# A nanobody against a Pantoea acyl carrier protein

## The starting design

The starting design was a nanobody of 121 residues, set against the helices at the two ends of an acyl carrier protein from an unclassified Pantoea.

Target sequence: MKIINQEIKQIIATVLDTPAAGIEDNHSLVWDLHADSMNLTEIVCHLEGRFDIAIVNREVGADPTVASLSAIVAQRIASKAQDEAVR

Starting nanobody: QVQLVESGGGLVQAGGSLRLSCAASGYVSKIRLIGWFRQAPGKEREGVAAMLLSNGYLLYADSVKGRFTISRDKGKNTVYLQMDSLKPEDTATYYCAALLLGPDGGPAEHWGQGTQVTVSS

Structure prediction before any mutation:
């Protein structure tokens, strides 16, 4: 869903101090956007807090892209409904 | 299955206001994120505003912050977009869309048919 992707790009832009407009879905956070391990940890932490989800580190992998993070976030939002949080 | 029906679009002068409604029906208990998207002619569809239903967190595109407000009527399964201080640049087809868990266990998106908003100068 595009609004999730837009929010992810904004979080990445803030953590890396780079313009959000230059971030593309196929960009590698490490190779294209130059994130180090501390940047990746901070980005994931913000995603977890922003979307009220848990993201497992091995799920992210060694070379996440904007698209792969968006897919993980969408999956975790959707799966949270399965836990019946309303009840 | 989920159905989303938008209403409230129309023609309005710049500086004016409109309120869009999105009525959700069907398996609405599975909706986890619901929001508004728009597509102007010749442009890609973009997210405008959304609500995360687990905790009520609100997401807004920078271009609409302070002018648009998303809200919800839990009793009617209806989500609203209050659009104030409208600009010609806000002219677009506005879509309601929801994220939920699909039958294969992956995320699924459901989209309404869209409602036209035209802002004249």
């Amino acid at each position: 869903m595009k609004i999730i992707n837009q929010e992810i790009k904004q979080i990445i832009a803030t953590v890396l101090d780079t313009p959000a407009a230059g971030i593309e879905d196929n960009h590698s956070l490490v190779w294209d956007l130059h994130a180090d391990s501390m940047n990746l940890t901070e980005i994931v932490c913000h995603l977890e807090g922003r979307f009220d989800i848990a993201i497992v580190n091995r799920e992210v992998g060694a070379d996440p892209t904007v698209a792969s993070l968006s897919a993980i976030v969408a999956q975790r939002i959707a799966s949270k409904a399965q836990d019946e949080a309303v009840r | 299955q989920v159905q989303l029906v938008e209403s409230g679009g129309g023609l309005v002068q710049a500086g004016g206001s409109l309120r869009l409604s999105c009525a959700a029906s069907g398996y609405v208990s599975k909706i986890r994120l619901i929001g508004w998207f728009r597509q102007a002619p010749g442009k890609e569809r973009e997210g405008v505003a959304a609500m995360l239903l687990s905790n009520g967190y609100l997401l807004y595109a920078d271009s609409v912050k302070g002018r648009f407000t998303i809200s919800r009527d839990k009793g009617k399964n209806t989500v609203y977009l209050q659009m104030d201080s409208l600009k010609p640049e806000d002219t677009a087809t506005y879509y309601c869309a929801a994220l939920l868990l699909g039958p294969d266990g992956g995320p699924a998106e459901h989209w309404g048919q869209g409602t036209q908003v035209t802002v004249s100068s």

Numbering runs sequentially along each chain, without an antibody scheme. All structures and binding effects here are computed predictions, not measurements, and may be mistaken.

The nanobody's L33, F37, A50, L52, L59 and L99 covered a hydrophobic patch formed by the target's M1, I3, I4, F51 and I77. Its framework held the target's first helix through a salt bridge from E44 to K2 and backbone hydrogen bonds to K2 and Q6. CDR2 reached the target's R50 and D52, while CDR3 lay along the C-terminal helix.

Each round mutated the current lead, the best design so far, and was compared with it.

## CDR1 and CDR2 beside I77 and F51

Round 1 changed R to V at position 32, for a large predicted loss. The arginine, in CDR1, had rested against the target's I77. Valine is hydrophobic, but its branching close to the backbone may have suited this site poorly. The variant had no reliable docked position, so the cause remained uncertain.

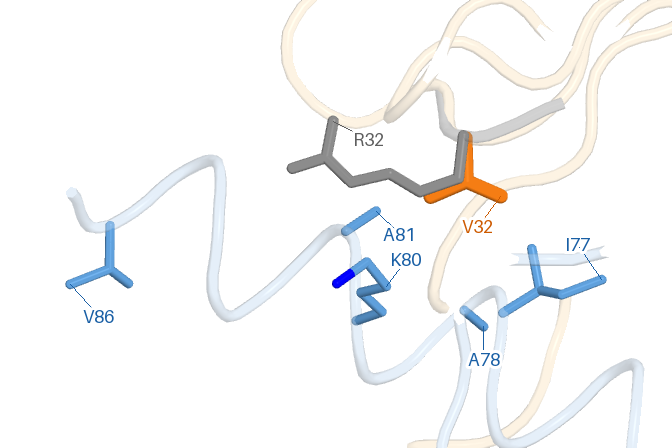
R to V at position 32 near the target's I77 and A81, with the old side chain gray, the new one orange and target residues blue. In every panel, a dashed line is a polar contact in that particular model; some don't hold up in repeat predictions, and the text doesn't count them.

Round 2 combined R to V at position 32, Y to S at position 57 and L to H at position 59. The predicted loss was again large, and no dependable complex emerged. In CDR2, Y57 had hydrogen-bonded to and lain against the target's R50, and L59 had touched I3, E7 and F51. Since V32 alone had done similar damage, the other mutations could not be judged.

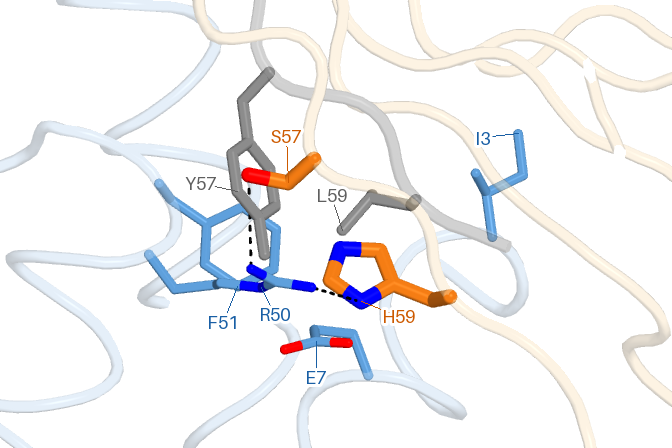
L to H at position 59 and Y to S at position 57, with the target's I3, E7, R50 and F51.

In round 3, L to R at position 52 brought a large predicted loss. The leucine had sat against the target's F51 and I77, and its replacement left the docking unresolved. A long, charged side chain was probably hard to accommodate between these hydrophobic residues.

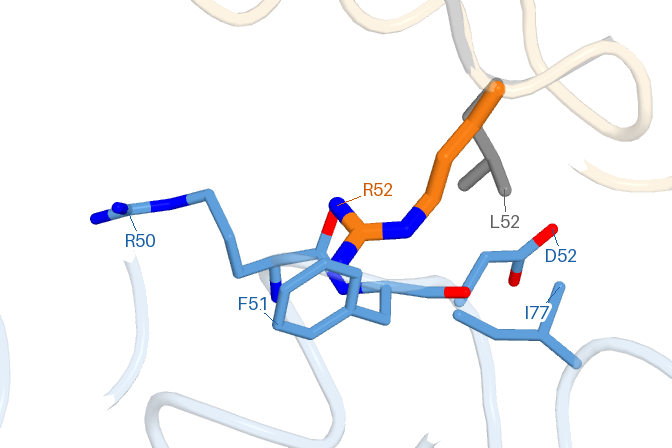
L to R at position 52, with the variant overlaid on the earlier pose beside the target's R50, F51, D52 and I77.

## The loops around the hydrophobic patch

Round 4 tried A to L at position 98 and gave a predicted loss. Both side chains, at the base of CDR3, only grazed the target's M1, but the nanobody's L33 lost contact with I77. The added bulk may have displaced neighboring residues while contributing nothing itself.

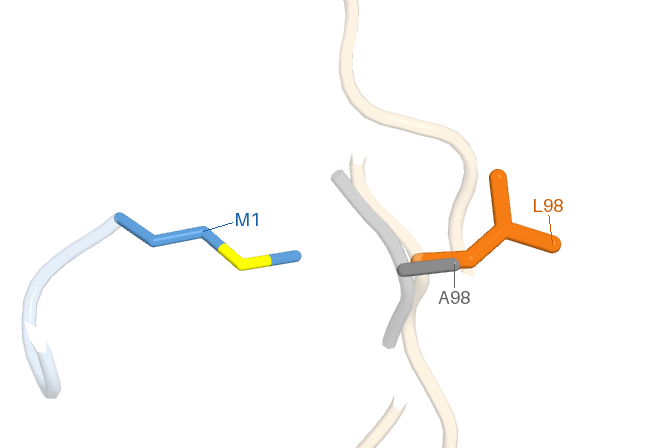
A to L at position 98, with the target's M1.

Round 5 made three mutations, K to F at position 30, L to P at position 52 and L to I at position 101, and the result was a large predicted loss. K30 had lacked a steady partner, whereas L52 had met the target's F51 and I77, and L101 its A78 and S79. No convincing pose remained. Proline could have distorted CDR2, but no mutation could be singled out.

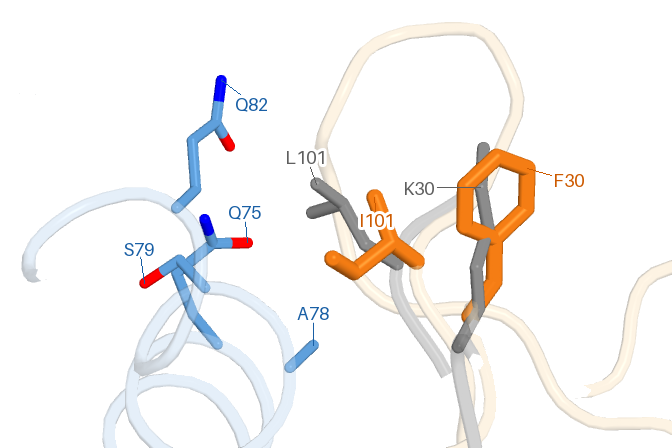
L to I at position 101 and K to F at position 30, with the target's Q75, A78, S79 and Q82.

A change of L to V at position 52 in round 6 produced a predicted gain and became the current lead. Valine kept the contact with the target's F51 and gave up I77. Nearby, the nanobody's N55 gained a hydrogen bond to the backbone of G49 and a contact with D52. A shorter hydrophobic side chain may have let CDR2 settle closer, a reading consistent with the earlier arginine result.

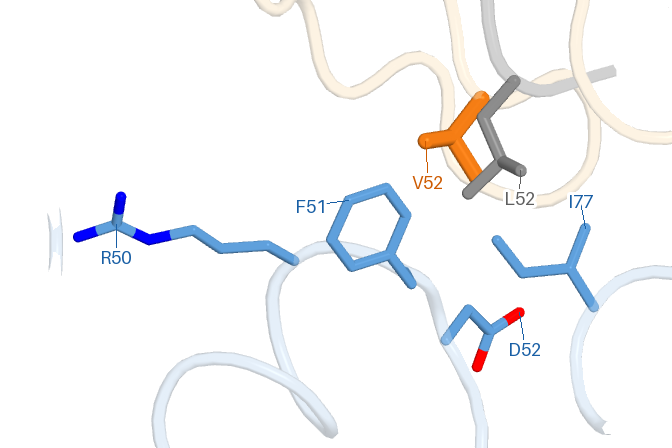
L to V at position 52, with the target's R50, F51, D52 and I77.

Round 7 introduced L to F at position 33, L to F at position 99 and L to E at position 101. A large predicted loss followed, with no trustworthy pose. In the current lead, L33 touched the target's M1, I4 and I77, L99 its M1, A74 and I77, and L101 its A78 and Q82. Two aromatic rings may have crowded the patch, or the new charge may have been unwelcome; the combination did not separate these possibilities.

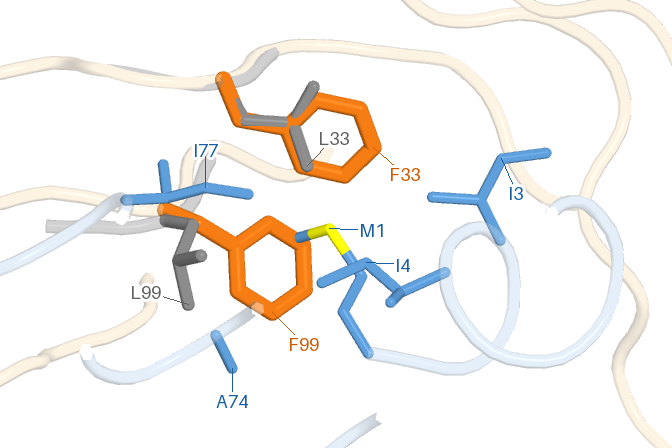
L to F at positions 33 and 99, with the variant overlaid on the earlier pose beside the target's M1, I3, I4, A74 and I77.

With A to M at position 97, round 8 showed a large predicted loss. Methionine pressed on the target's M1, which alanine had only brushed. However, the nanobody's L33 lost I4, its L99 lost A74, and its G47 lost the backbone hydrogen bond to Q6. As at position 98, enlarging a small residue seemed to unsettle the surrounding fit.

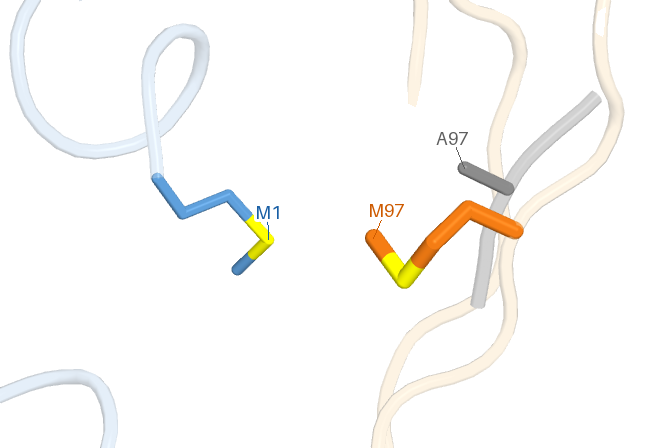
A to M at position 97, with the target's M1.

Round 9 changed R to G at position 32, and its predicted gain made it the current lead, with V52 retained. Arginine had been lying against the target's I77 and A81, which glycine scarcely reached. The nanobody's K30 picked up Q82, while N55 lost its hydrogen bond to G49. Because valine had been costly here, albeit alongside L52, shortening alone seemed an incomplete explanation. Glycine's backbone freedom, or its complete lack of a side chain, may have eased CDR1 against the helix.

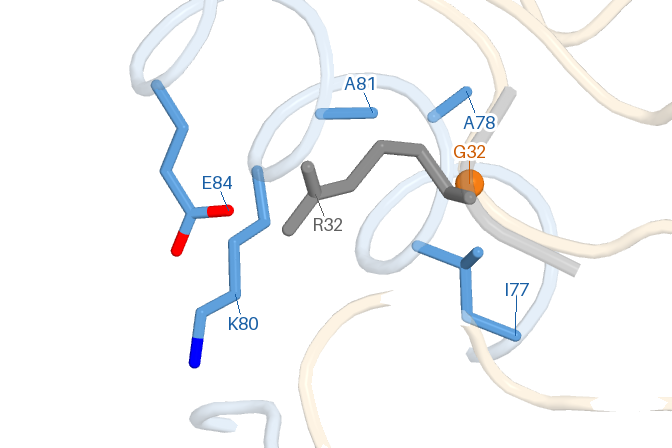
R to G at position 32, with the target's I77, A78, K80, A81 and E84.

## CDR2 along R50, D52 and E7

In round 10, N to W at position 55 left predicted binding about the same, and the current lead stayed. Tryptophan preserved asparagine's hydrogen bond to the backbone of the target's R50 and its contact with D52, and added packing on R50. Elsewhere, the nanobody's K30 reached A85 and its Y57 lost a hydrogen bond to E7. The site apparently had room for a large ring but gained little from it.

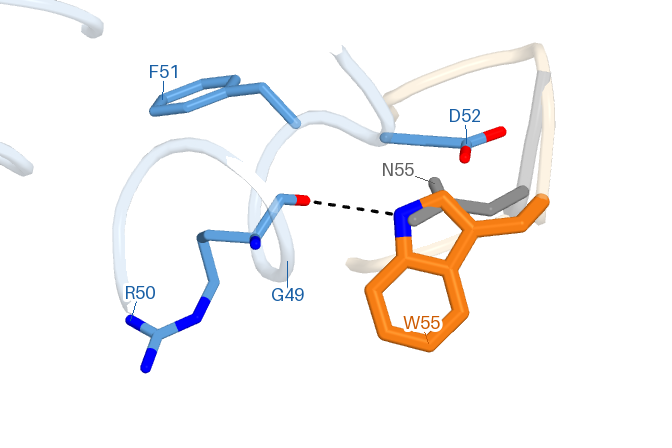
N to W at position 55, with the target's G49, R50, F51 and D52.

Round 11, N to D at position 55, yielded neither a predicted gain nor a loss and was not kept. Aspartate still touched the target's D52, now pairing like charges, and lacked the hydrogen bond to R50. The nanobody's Y57 again let go of E7, while its L59 gained R50. Exposure to solvent may have softened the repulsion, which would also fit the tolerance of tryptophan.

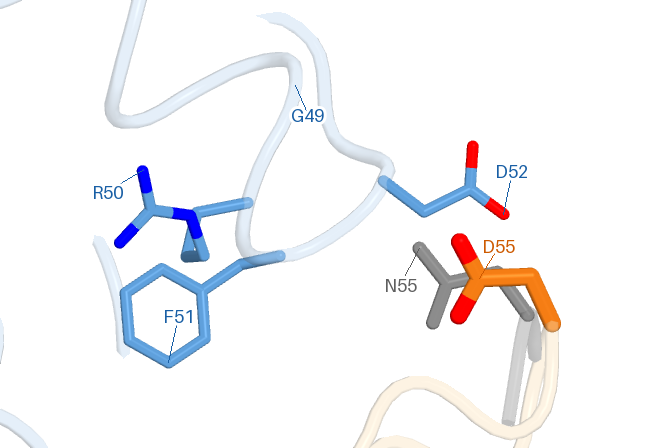
N to D at position 55, with the target's G49, R50, F51 and D52.

A mutation of S to P at position 54 led to a predicted loss in round 12. Serine had touched and hydrogen-bonded to the target's D52; proline, which cannot donate a hydrogen bond, met E84 instead. The nanobody's N55 lost its bond to the R50 backbone and K30 lost Q82, although Y57 gained a bond to R50. Losing the polar link and stiffening the loop probably both mattered.

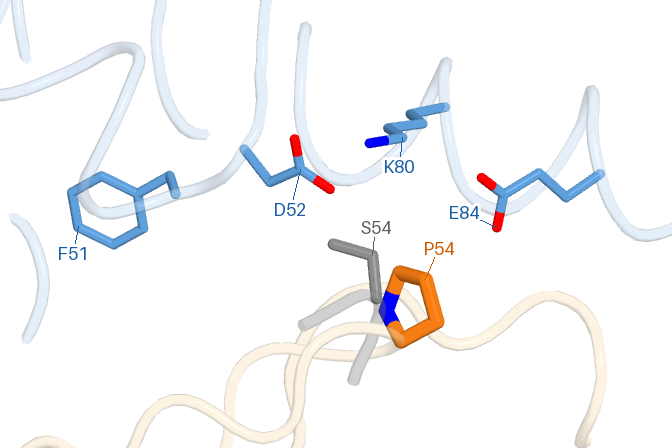
S to P at position 54, with the target's F51, D52, K80 and E84.

Round 13 changed Y to F at position 57 with essentially no predicted effect, so tyrosine stayed. Removing the hydroxyl eliminated the hydrogen bond to the target's E7, but the ring still lay against R50. That bond therefore appeared dispensable.

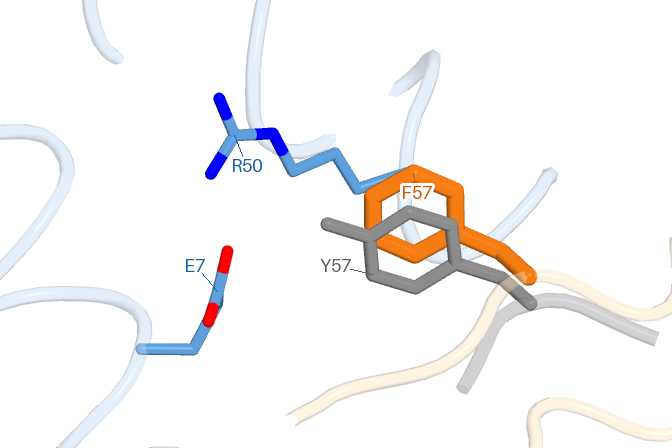
Y to F at position 57, with the target's E7 and R50.

For L to R at position 59, in round 14, the predicted loss was large. Arginine formed a salt bridge with the target's E7, but gave up leucine's contacts with I3 and F51 and brought positive charge near R50. The nanobody's L33 and F37 both lost M1, with L33 gaining F51, and K30 shifted from Q82 to A81 and A85. The salt bridge apparently could not repay the lost hydrophobic cover and the likely repulsion.

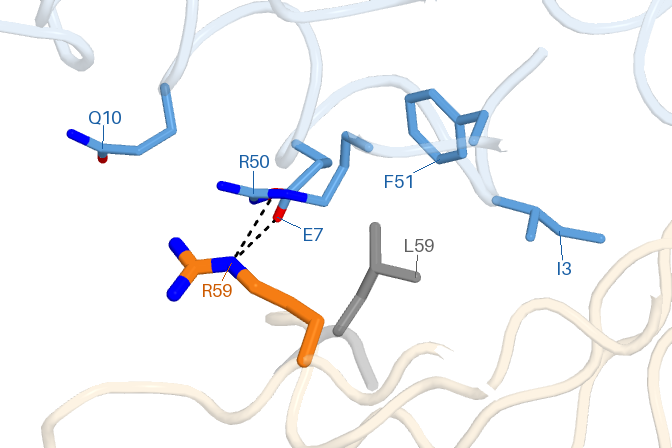
L to R at position 59, with the target's I3, E7, Q10, R50 and F51.

## CDR3 and CDR1 on the C-terminal helix

Round 15 replaced L with P at position 99, at a large predicted loss. Proline kept the target's M1 and I77 but no longer reached A74. The nanobody's L59 lost F51, N55 lost D52 and K30 lost Q82, while new contacts joined L33 to F51, N55 to G49 and K30 to E84. Proline's short, rigid ring may have reshaped CDR3 and shifted the whole interface.

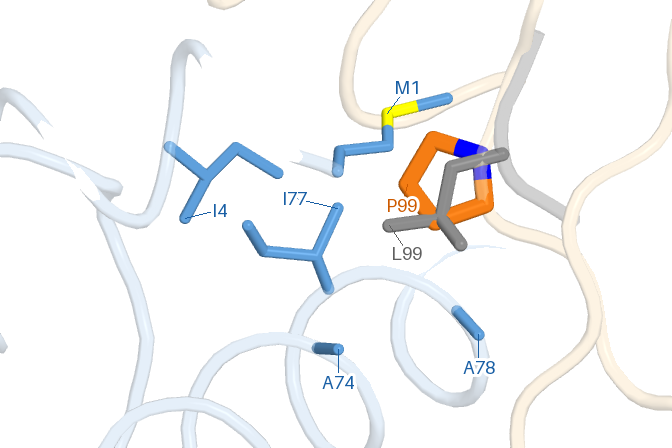
L to P at position 99, with the target's M1, I4, A74, I77 and A78.

Round 16 combined V to T at position 28, S to E at position 29 and L to P at position 101, giving a predicted gain and a new current lead. Position 28 still had no steady partner, position 29 still only skimmed the target's A81 and A85, and proline kept leucine's contacts with A78 and Q82. The nanobody's L33 exchanged M1 for F51, S54 gained K80 and N55 regained its bond to G49, while K30 lost Q82 and Y57 lost E7. Proline may have steadied CDR3, but the contacts offered no clear explanation, and the credit belonged to the three mutations together.

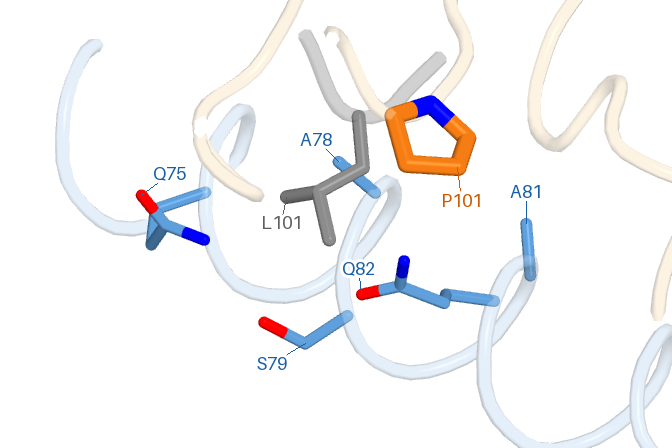
L to P at position 101, with the target's Q75, A78, S79, A81 and Q82.

## What the target wants from a binder

The best design came from round 16 and carried T28, E29, G32, V52 and P101. It showed a large predicted gain over the start, with a confidently modelled interface.

Final nanobody: QVQLVESGGGLVQAGGSLRLSCAASGYTEKIGLIGWFRQAPGKEREGVAAMVLSNGYLLYADSVKGRFTISRDKGKNTVYLQMDSLKPEDTATYYCAALLPGPDGGPAEHWGQGTQVTVSS

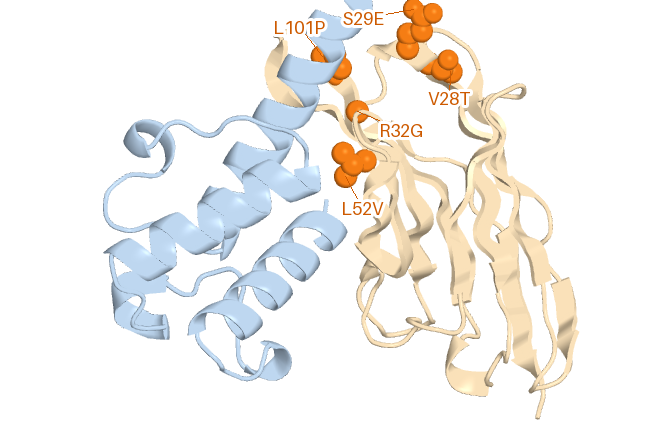
The whole final complex, with the target pale blue, the nanobody pale orange and side chains that differ from the start as orange spheres.

The predictions favor close hydrophobic cover of the target's M1, I3, F51 and I77, supplied by the nanobody's L33, F37, A50, V52, L59 and L99. Within that cover, they favor compact valine at position 52 and leucine at 59 and 99, with glycine nearby at 32 and alanine at 97 and 98.

At the rim, they favor a small hydrogen-bond donor at position 54 for the target's D52. Position 55 tolerated varied chemistry, position 57 needed no hydroxyl, and proline at 101 was compatible with packing on A78 and Q82. The nanobody's E44, R45 and G47 held the target's K2 and Q6, and its G105, P107 and E109 held Q75, A74 and M1, though none of these positions was varied.

The predictions argue against arginine at 52 or 59, valine at 32, extra bulk at 97 or 98, and proline at 54 or 99. On this target, they favor preserving the fit across the hydrophobic patch over adding an isolated contact or salt bridge.